The target is a bacterial YCII-related domain-containing protein.

Target sequence: MTRPTFLYVLRLAANLQQDSAWTDRERGLVGAHFQYLKAATEAGQVLLAGRTNEPLDKTFGLVIFEADDESAARRFMEGDPAVKAGVMLATLHPYAVALKR

Starting nanobody, numbered sequentially along the chain: DVQLVESGGGLVQAGGSLRVSCAASGRTDIINAVGWFRQAPGKEREFVAAIRWYEGKTYYADSVKGRFTISRDSAKNTVYLQMNSLKPEDTAVYYCAADEAWMSVPGSSAKFYDYWGQGTQVTVSS

In silico complex, binder last:
């Protein structure tokens, strides 16, 4: 029995789409966010994580991951340092991997 | 992961021009930005310029703005730094660096860059 799959979609908070709003604090939180996802990928919980190659006001990230239920999935998404700190806004979606190679 | 190799350094007279190159290889799809830093003997590594990998937005230190131009040739995975109106104080080892941080404005601090080249010497004689 496979664990359910979820997706969370990330976008930069509106104020951080402007260069002047960035400080080392925000850059550090983005770094922590990357490490959070890297660790979860190495542990097998994240199946795929990536971002679109677009300007900062258009770019978005996708995290496809497994969790026992929606409550667990939401805790994982909200544990992401960038989401927790409000650097990135996230929405959670039940997801189906219909095709992969 | 990402490998960076600088080239194009050399000796040039004050007022002259020089272009240095940074060739990226490996997992270049994960690059957020490429930056140039420089370090003169006895000084800390100093930010020069950065370019966002995909859309090409550029950022410059005040000391080089108007004289230096950073650009990218996406077909060759190469970033260039065109240095015009060179001054003796521009003498340094020039390093390129890549930031793999997710969706962010590139920082001017070296600590935010994950991959580094070996450097290329630029010497500006008076």
């Amino acid at each position: 029995m496979t664990r359910p799959t979820f997706l969370y979609v990330l976008r930069l908070a509106a104020n951080l789409q402007q260069d002047s709003a960035w400080t080392d604090r925000e850059r550090g939180l983005v770094g922590a966010h990357f490490q959070y996802l890297k660790a979860a990928t190495e542990a097998g919980q994240v199946l795929l994580a990536g971002r679109t190659n677009e300007p900062l006001d258009k770019t978005f990230g996708l995290v496809i991951f497994e969790a026992d239920d929606e409550s667990a999935a939401r805790r994982f998404m909200e544990g992401d340092p960038a989401v927790k700190a409000g650097v990135m806004l996230a929405t959670l979606h039940p997801y189906a991997v219909a095709l992969k190679r | 992961d990402v490998q960076l190799v600088e080239s194009g350094g050399g000796l040039v007279q004050a007022g002259g021009s020089l272009r240095v190159s940074c060739a990226a290889s490996g997992r270049t799809d994960i690059i957020n930005a490429v930056g140039w830093f420089r370090q003169a003997p006895g000084k800390e590594r100093e930010f020069v310029a950065a370019i966002r990998w995909y859309e090409g937005k550029t950022y410059y230190a005040d000391s080089v703005k108007g004289r230096f131009t950073i650009s990218r040739d996406s077909a060759k995975n190469t970033v260039y730094l065109q240095m015009n109106s060179l001054k003796p104080e521009d003498t340094a080892v020039y390093y390129c660096a890549a930031d793999e941080a997710w969706m962010s404005v590139p920082g001017s601090s070296a600590k935010f860059y994950d991959y580094w080249g070996q450097g290329t010497q630029v010497t500006v004689s008076s």

Every structure and outcome described here is a model's prediction, and none has been checked by experiment.

The first variant, Val105Phe in the binder's CDR3, ranks lower than the starting design. Valine rests against the target's Asp19 and Trp22, and its backbone hydrogen-bonds to Arg27. Phenylalanine keeps the bond and the Asp19 contact but loses Trp22, which suggests that the ring fits this spot less well than a compact side chain.

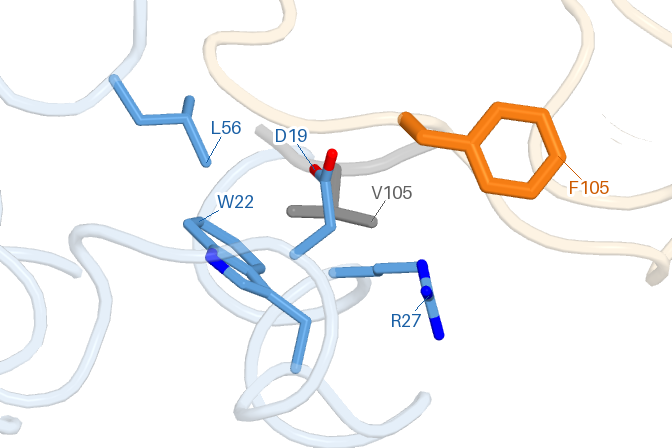
Val105Phe near the target's Asp19, Trp22, Arg27 and Leu56, with the old side chain gray, the new one orange and target residues blue. Dashes in these pictures mark polar contacts in a single prediction; the description keeps to bonds found in a majority of the models.

Ser104Gly, one position earlier, is predicted to destabilize the complex. Serine lies against the target's Trp22 and Val30, whereas glycine only grazes Trp22 and Leu56. The binder's Trp102 gains a backbone hydrogen bond to the target's Arg51, but this apparently does not repay the loss of a side chain beside nonpolar residues.

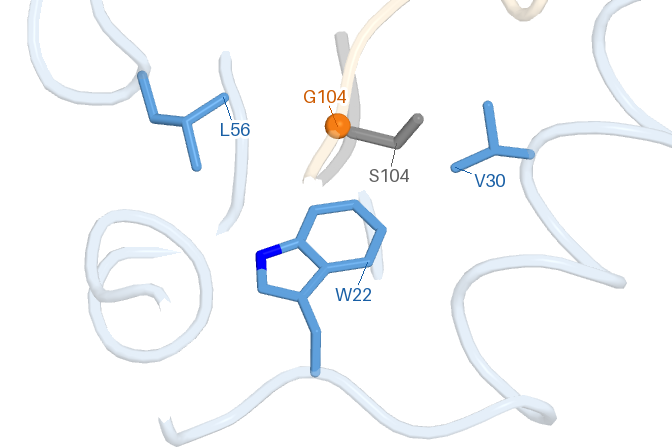
Ser104Gly with the target's Trp22, Val30 and Leu56.

Glu100Gln/Ser104Tyr ranks higher and becomes the incumbent. Tyrosine keeps serine's contacts with the target's Trp22 and Val30 and extends to Leu12, Arg51, Leu56, Thr59 and Met88, a largely hydrophobic pocket suited to an aromatic ring. Gln100 gives up glutamate's contact with the target's Phe34, which the binder's Trp102 now touches. At the target's Arg51, a hydrogen bond from the binder's Asn32 replaces one from the Ile31 backbone. Filling the pocket is a plausible source of the gain, although the two replacements arrive together and neither can claim it alone.

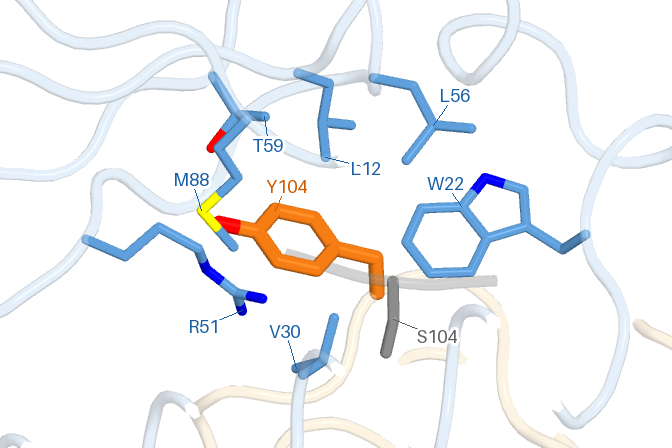
Ser104Tyr among the target's Leu12, Trp22, Val30, Arg51, Leu56, Thr59 and Met88.

With Ser109Arg, also in CDR3, the ranking is essentially unchanged, and the incumbent stays. Serine hardly reaches the target's Asp24, while arginine forms a salt bridge with it. The pairing may be too exposed to water to repay the cost of ordering a long, flexible side chain.

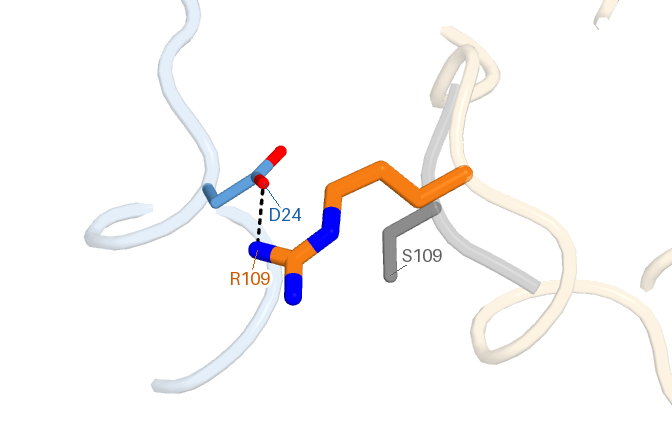
Ser109Arg beside the target's Asp24.

The CDR2 variant Lys57Met/Tyr59His is expected to be a weaker binder. Both original residues engage the target's Asp19, lysine through a salt bridge and tyrosine through a hydrogen bond. Methionine is uncharged and only brushes the aspartate, and the shorter histidine makes no lasting contact with the target. Leaving this carboxylate without those partners probably explains the decline, though the share of each replacement is unknown.

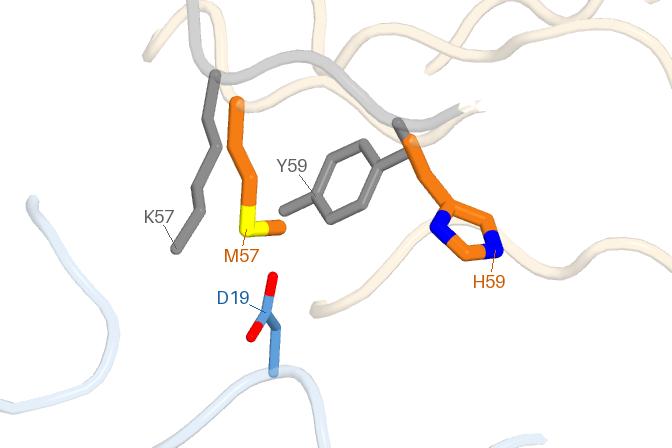
Lys57Met/Tyr59His around the target's Asp19.

Asn32Asp/Val105Leu ranks far lower than the incumbent. In CDR1, aspartate turns a hydrogen bond with the target's Arg51 into a salt bridge. In CDR3, leucine keeps valine's contacts with the target's Asp19, Trp22 and Leu56 but loses the backbone hydrogen bond to Arg27, and the binder's Phe112 leaves the target's Asp24. The longer side chain may displace the loop, but the aspartate could also be responsible.

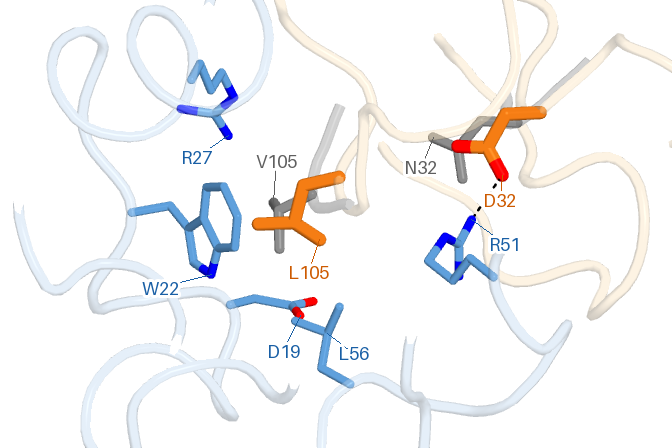
Asn32Asp/Val105Leu with the target's Asp19, Trp22, Arg27, Arg51 and Leu56.

A large destabilization is predicted for Trp102Glu/Phe112Met, which removes two CDR3 rings. Tryptophan spreads across the target's His33, Phe34, Leu37, Ala49 and Gly50, and glutamate retains only Phe34. Methionine preserves phenylalanine's contacts with the target's Asp24 and Arg27. A charge facing a mostly nonpolar patch is an obvious suspect, but a cost from losing the ring at 112 cannot be excluded.

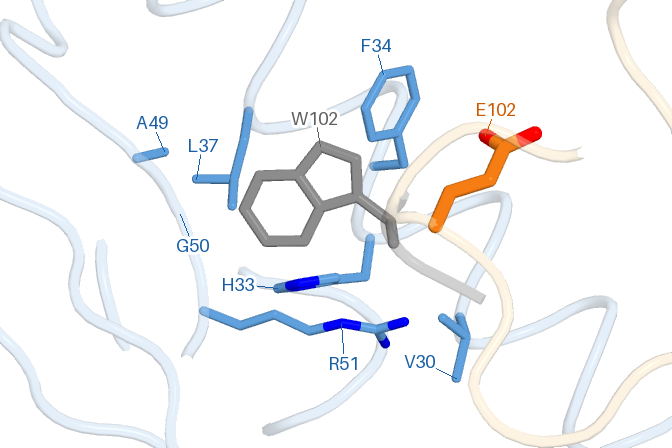
Trp102Glu against the target's Val30, His33, Phe34, Leu37, Ala49, Gly50 and Arg51.

Tyr104Gly ranks lower. Glycine vacates the pocket that tyrosine fills, leaving only faint contact with the target's Trp22 and Leu56. Several neighboring contacts revert to the starting pattern, including the backbone hydrogen bond from the binder's Ile31 to the target's Arg51. Because Gln100 is still present, this variant shows that the side chain at 104 matters in its own right, most likely by burying hydrophobic surface.

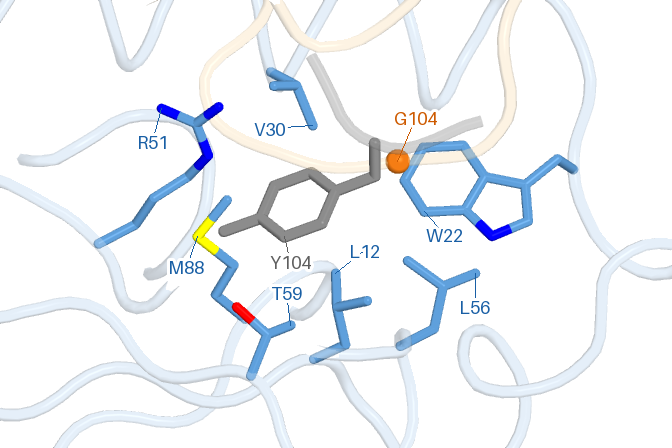
Tyr104Gly among the target's Leu12, Trp22, Val30, Arg51, Leu56, Thr59 and Met88.

Glu55Gln in CDR2 is predicted to stabilize the complex and is carried forward. The binder's glutamate sits at the fringe of the target's Glu54 and Pro55, whereas glutamine settles against Glu54 and hydrogen-bonds to its backbone. Removing a negative charge beside an acidic residue, while adding a hydrogen-bond donor, plausibly allows the closer approach. The gain comes even though the binder's Asn32 loses its hydrogen bond to Arg51 and Lys57 its salt bridge to Asp19, so neither link seems indispensable.

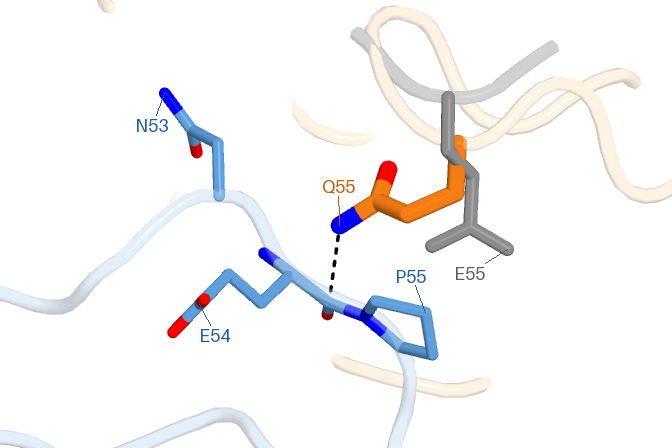
Glu55Gln beside the target's Asn53, Glu54 and Pro55.

Phe112Ile is expected to be a much weaker binder than the new incumbent. Phenylalanine lies against the target's Asp24 and Arg27, while isoleucine has only a glancing contact with Arg27. The backbone hydrogen bond from the binder's Ala101 to the target's Arg51 also disappears. Hydrophobicity alone seems insufficient here: a flat ring can lie along an arginine in a way that a short, branched side chain cannot.

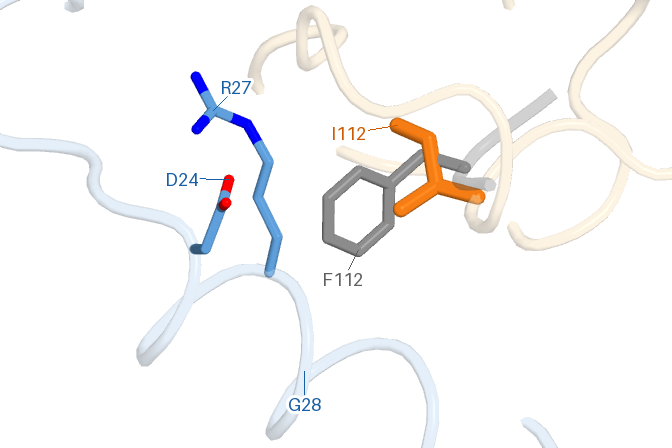
Phe112Ile near the target's Asp24, Arg27 and Gly28.

Back in CDR2, Tyr54Arg ranks lower. Arginine touches the target's Asn53 just as tyrosine does, and the binder's Asn32 and Lys57 recover their links to Arg51 and Asp19. However, the binder's Gln55 loses its hydrogen bond to the backbone of the target's Glu54, so the tyrosine may help to position its neighbor.

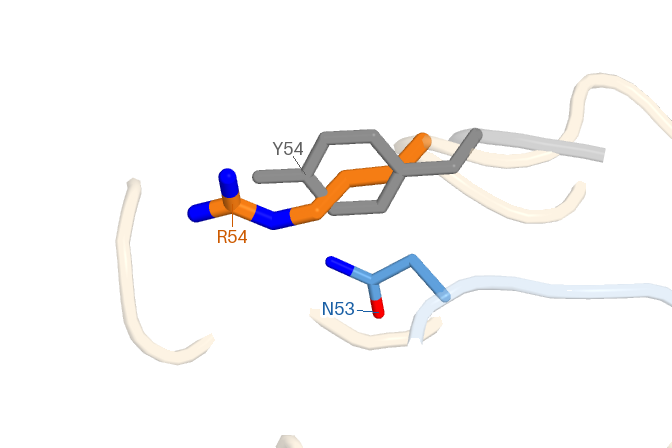
Tyr54Arg beside the target's Asn53.

The variant Trp102Leu/Met103Ile is predicted to destabilize the complex severely. In the incumbent, Trp102 contacts the target's Phe34, and leucine moves to His33 and Arg51 instead. Met103 leans on the target's Arg27 and hydrogen-bonds through its backbone to Arg51, while isoleucine loses that bond and scarcely reaches Arg27 or Val30. Branching close to the backbone may distort this stretch of CDR3, although its effect cannot be separated from the loss of the ring at 102.

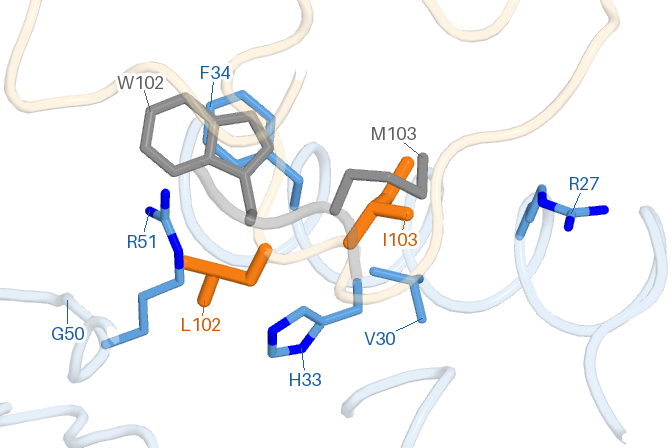
Trp102Leu/Met103Ile with the target's Arg27, Val30, His33, Phe34, Gly50 and Arg51.

Tyr54Lys is expected to be a weaker binder. Lysine maintains the contact with the target's Asn53, but the binder's Gln55 loses both its hydrogen bond and its close fit to the target's Glu54. As with arginine, a flexible cationic chain seems a poor substitute for the ring, despite the acidic residue nearby.

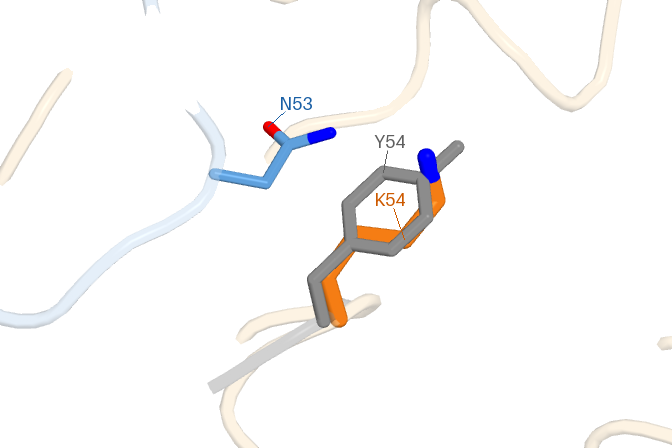
Tyr54Lys beside the target's Asn53.

Tyr54Ser ranks below the incumbent. Serine also touches the target's Asn53, and the binder's Gln55 gains a hydrogen bond to that residue's backbone. Since a small neutral residue falls short too, positive charge cannot be the whole explanation at this position. Tyrosine's broad, rigid surface may be what counts, but the contacts do not settle the matter.

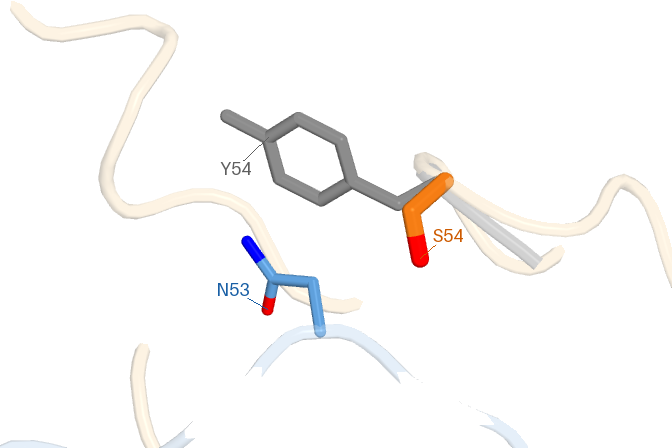
Tyr54Ser beside the target's Asn53.

Phe112Gln is predicted to destabilize the complex. Glutamine hydrogen-bonds to the target's Asp24 but gives up the ring's close contact with Asp24 and Arg27. The penalty is smaller than with isoleucine, perhaps because the polar bond offers partial compensation, and both results point to a preference for the aromatic ring.

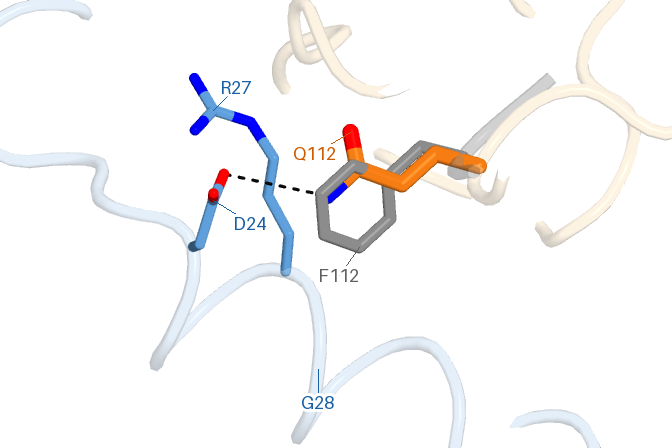
Phe112Gln near the target's Asp24, Arg27 and Gly28.

For Gly107Asp/Ser109Glu in CDR3, the ranking falls steeply. Both original residues make only marginal contact with the target. Asp107 forms a salt bridge with the target's Arg27, but both new carboxylates sit close to its Asp24. The binder's Met103 also loses its contact with Arg27, and Val105 its backbone hydrogen bond to it. Charge repulsion and the loss of glycine's backbone freedom could both contribute.

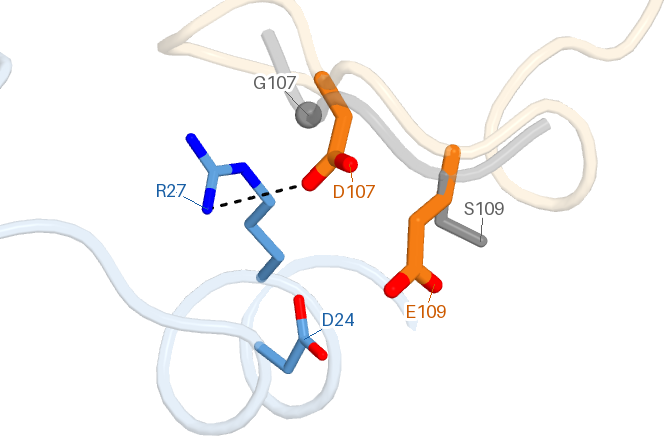
Gly107Asp/Ser109Glu with the target's Asp24 and Arg27.

Trp102Tyr is expected to be a stronger binder and takes over as the incumbent. Where tryptophan touches the target's Phe34, tyrosine lies along the helix at Val30, Gly31 and Phe34, and the binder's Met103 now reaches Val30 as well. Gly31 has no side chain and leaves a flat patch, which the smaller ring appears to fit well.

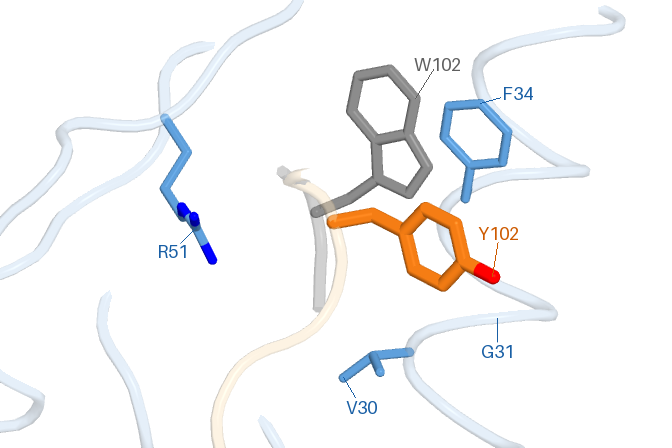
Trp102Tyr with the target's Val30, Gly31, Phe34 and Arg51.

Tyr102Phe, which removes only a hydroxyl group, ranks far lower. The ring leaves the target's Val30 and Gly31 for His33, Phe34, Leu37, Ala49, Gly50 and Arg51, much the same site that tryptophan occupies in the starting design, and the binder's Met103 loses Val30. Touching more residues does not help. The hydroxyl may favor the placement along the helix, but it has no identified hydrogen bond to the target, and the contacts do not explain the size of the drop.

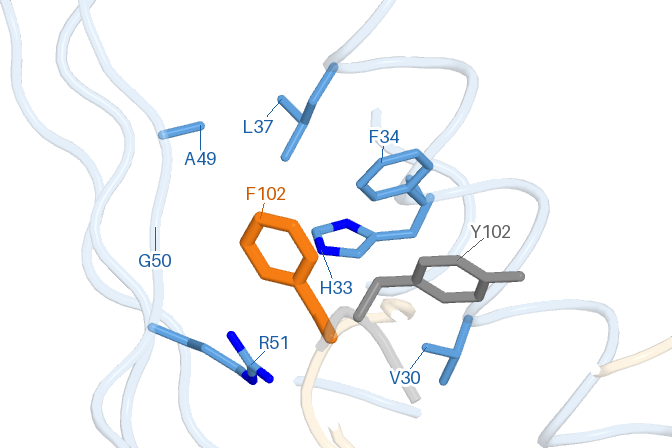
Tyr102Phe among the target's Val30, His33, Phe34, Leu37, Ala49, Gly50 and Arg51.

Tyr102Asn is predicted to destabilize the complex. Asparagine only skims the target's Arg27, Val30 and Gly31. The binder's Ala101 loses its backbone hydrogen bond to the target's Arg51, and Met103 pulls away from Arg27 and Val30. Polarity without a ring seems insufficient to cover the helix and support the neighboring residues.

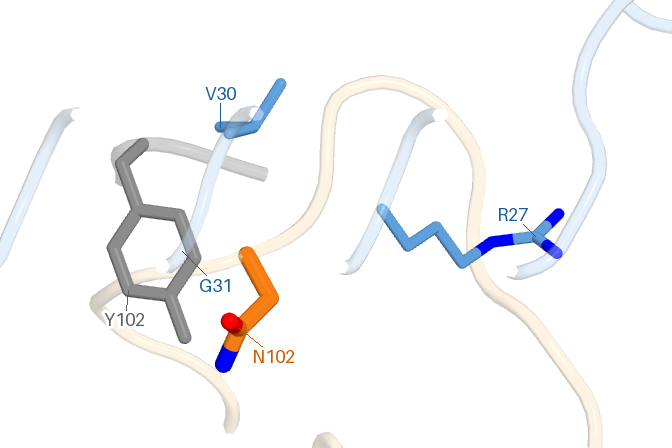
Tyr102Asn near the target's Arg27, Val30 and Gly31, with the old binder laid onto the new pose.

The best design overall is Glu55Gln/Glu100Gln/Trp102Tyr/Ser104Tyr, which ranks far higher than the starting nanobody and has a confidently predicted interface.

Final sequence: DVQLVESGGGLVQAGGSLRVSCAASGRTDIINAVGWFRQAPGKEREFVAAIRWYQGKTYYADSVKGRFTISRDSAKNTVYLQMNSLKPEDTAVYYCAADQAYMYVPGSSAKFYDYWGQGTQVTVSS

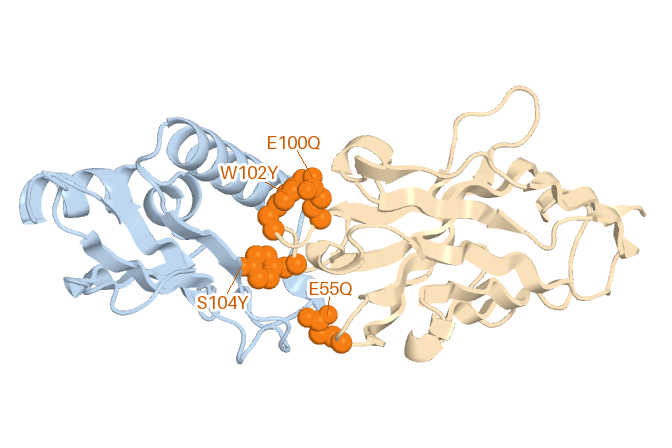
The whole final complex, with the target pale blue, the binder pale orange and the side chains that differ from the start shown as orange spheres.

The predictions favor an interface carried mainly by the binder's CDR3. Tyr104 fills the pocket lined by the target's Leu12, Trp22, Val30, Leu56 and Met88, Tyr102 covers the helix from Val30 to Phe34, and Phe112 lies against Asp24 and Arg27. Around these rings, Met103 and a compact Val105 are worth keeping, along with the backbone hydrogen bonds from binder positions 101 and 103 to the target's Arg51 and from 105 and 106 to Arg27. In CDR2, the models favor tyrosine at 54 against the target's Asn53, a neutral donor such as glutamine at 55 for the Glu54 backbone, and polar partners for Asp19, with Tyr59 supplying the hydrogen bond.

They disfavor emptying the pocket at binder position 104, enlarging 105, removing the rings at 54 or 112, exchanging Tyr102 even for phenylalanine, and placing acidic residues together near the target's Asp24. No variant that introduces a charged side chain ranks higher, even when it forms a salt bridge, so well-fitted rings and neutral hydrogen bonds are the better-supported choices for this surface.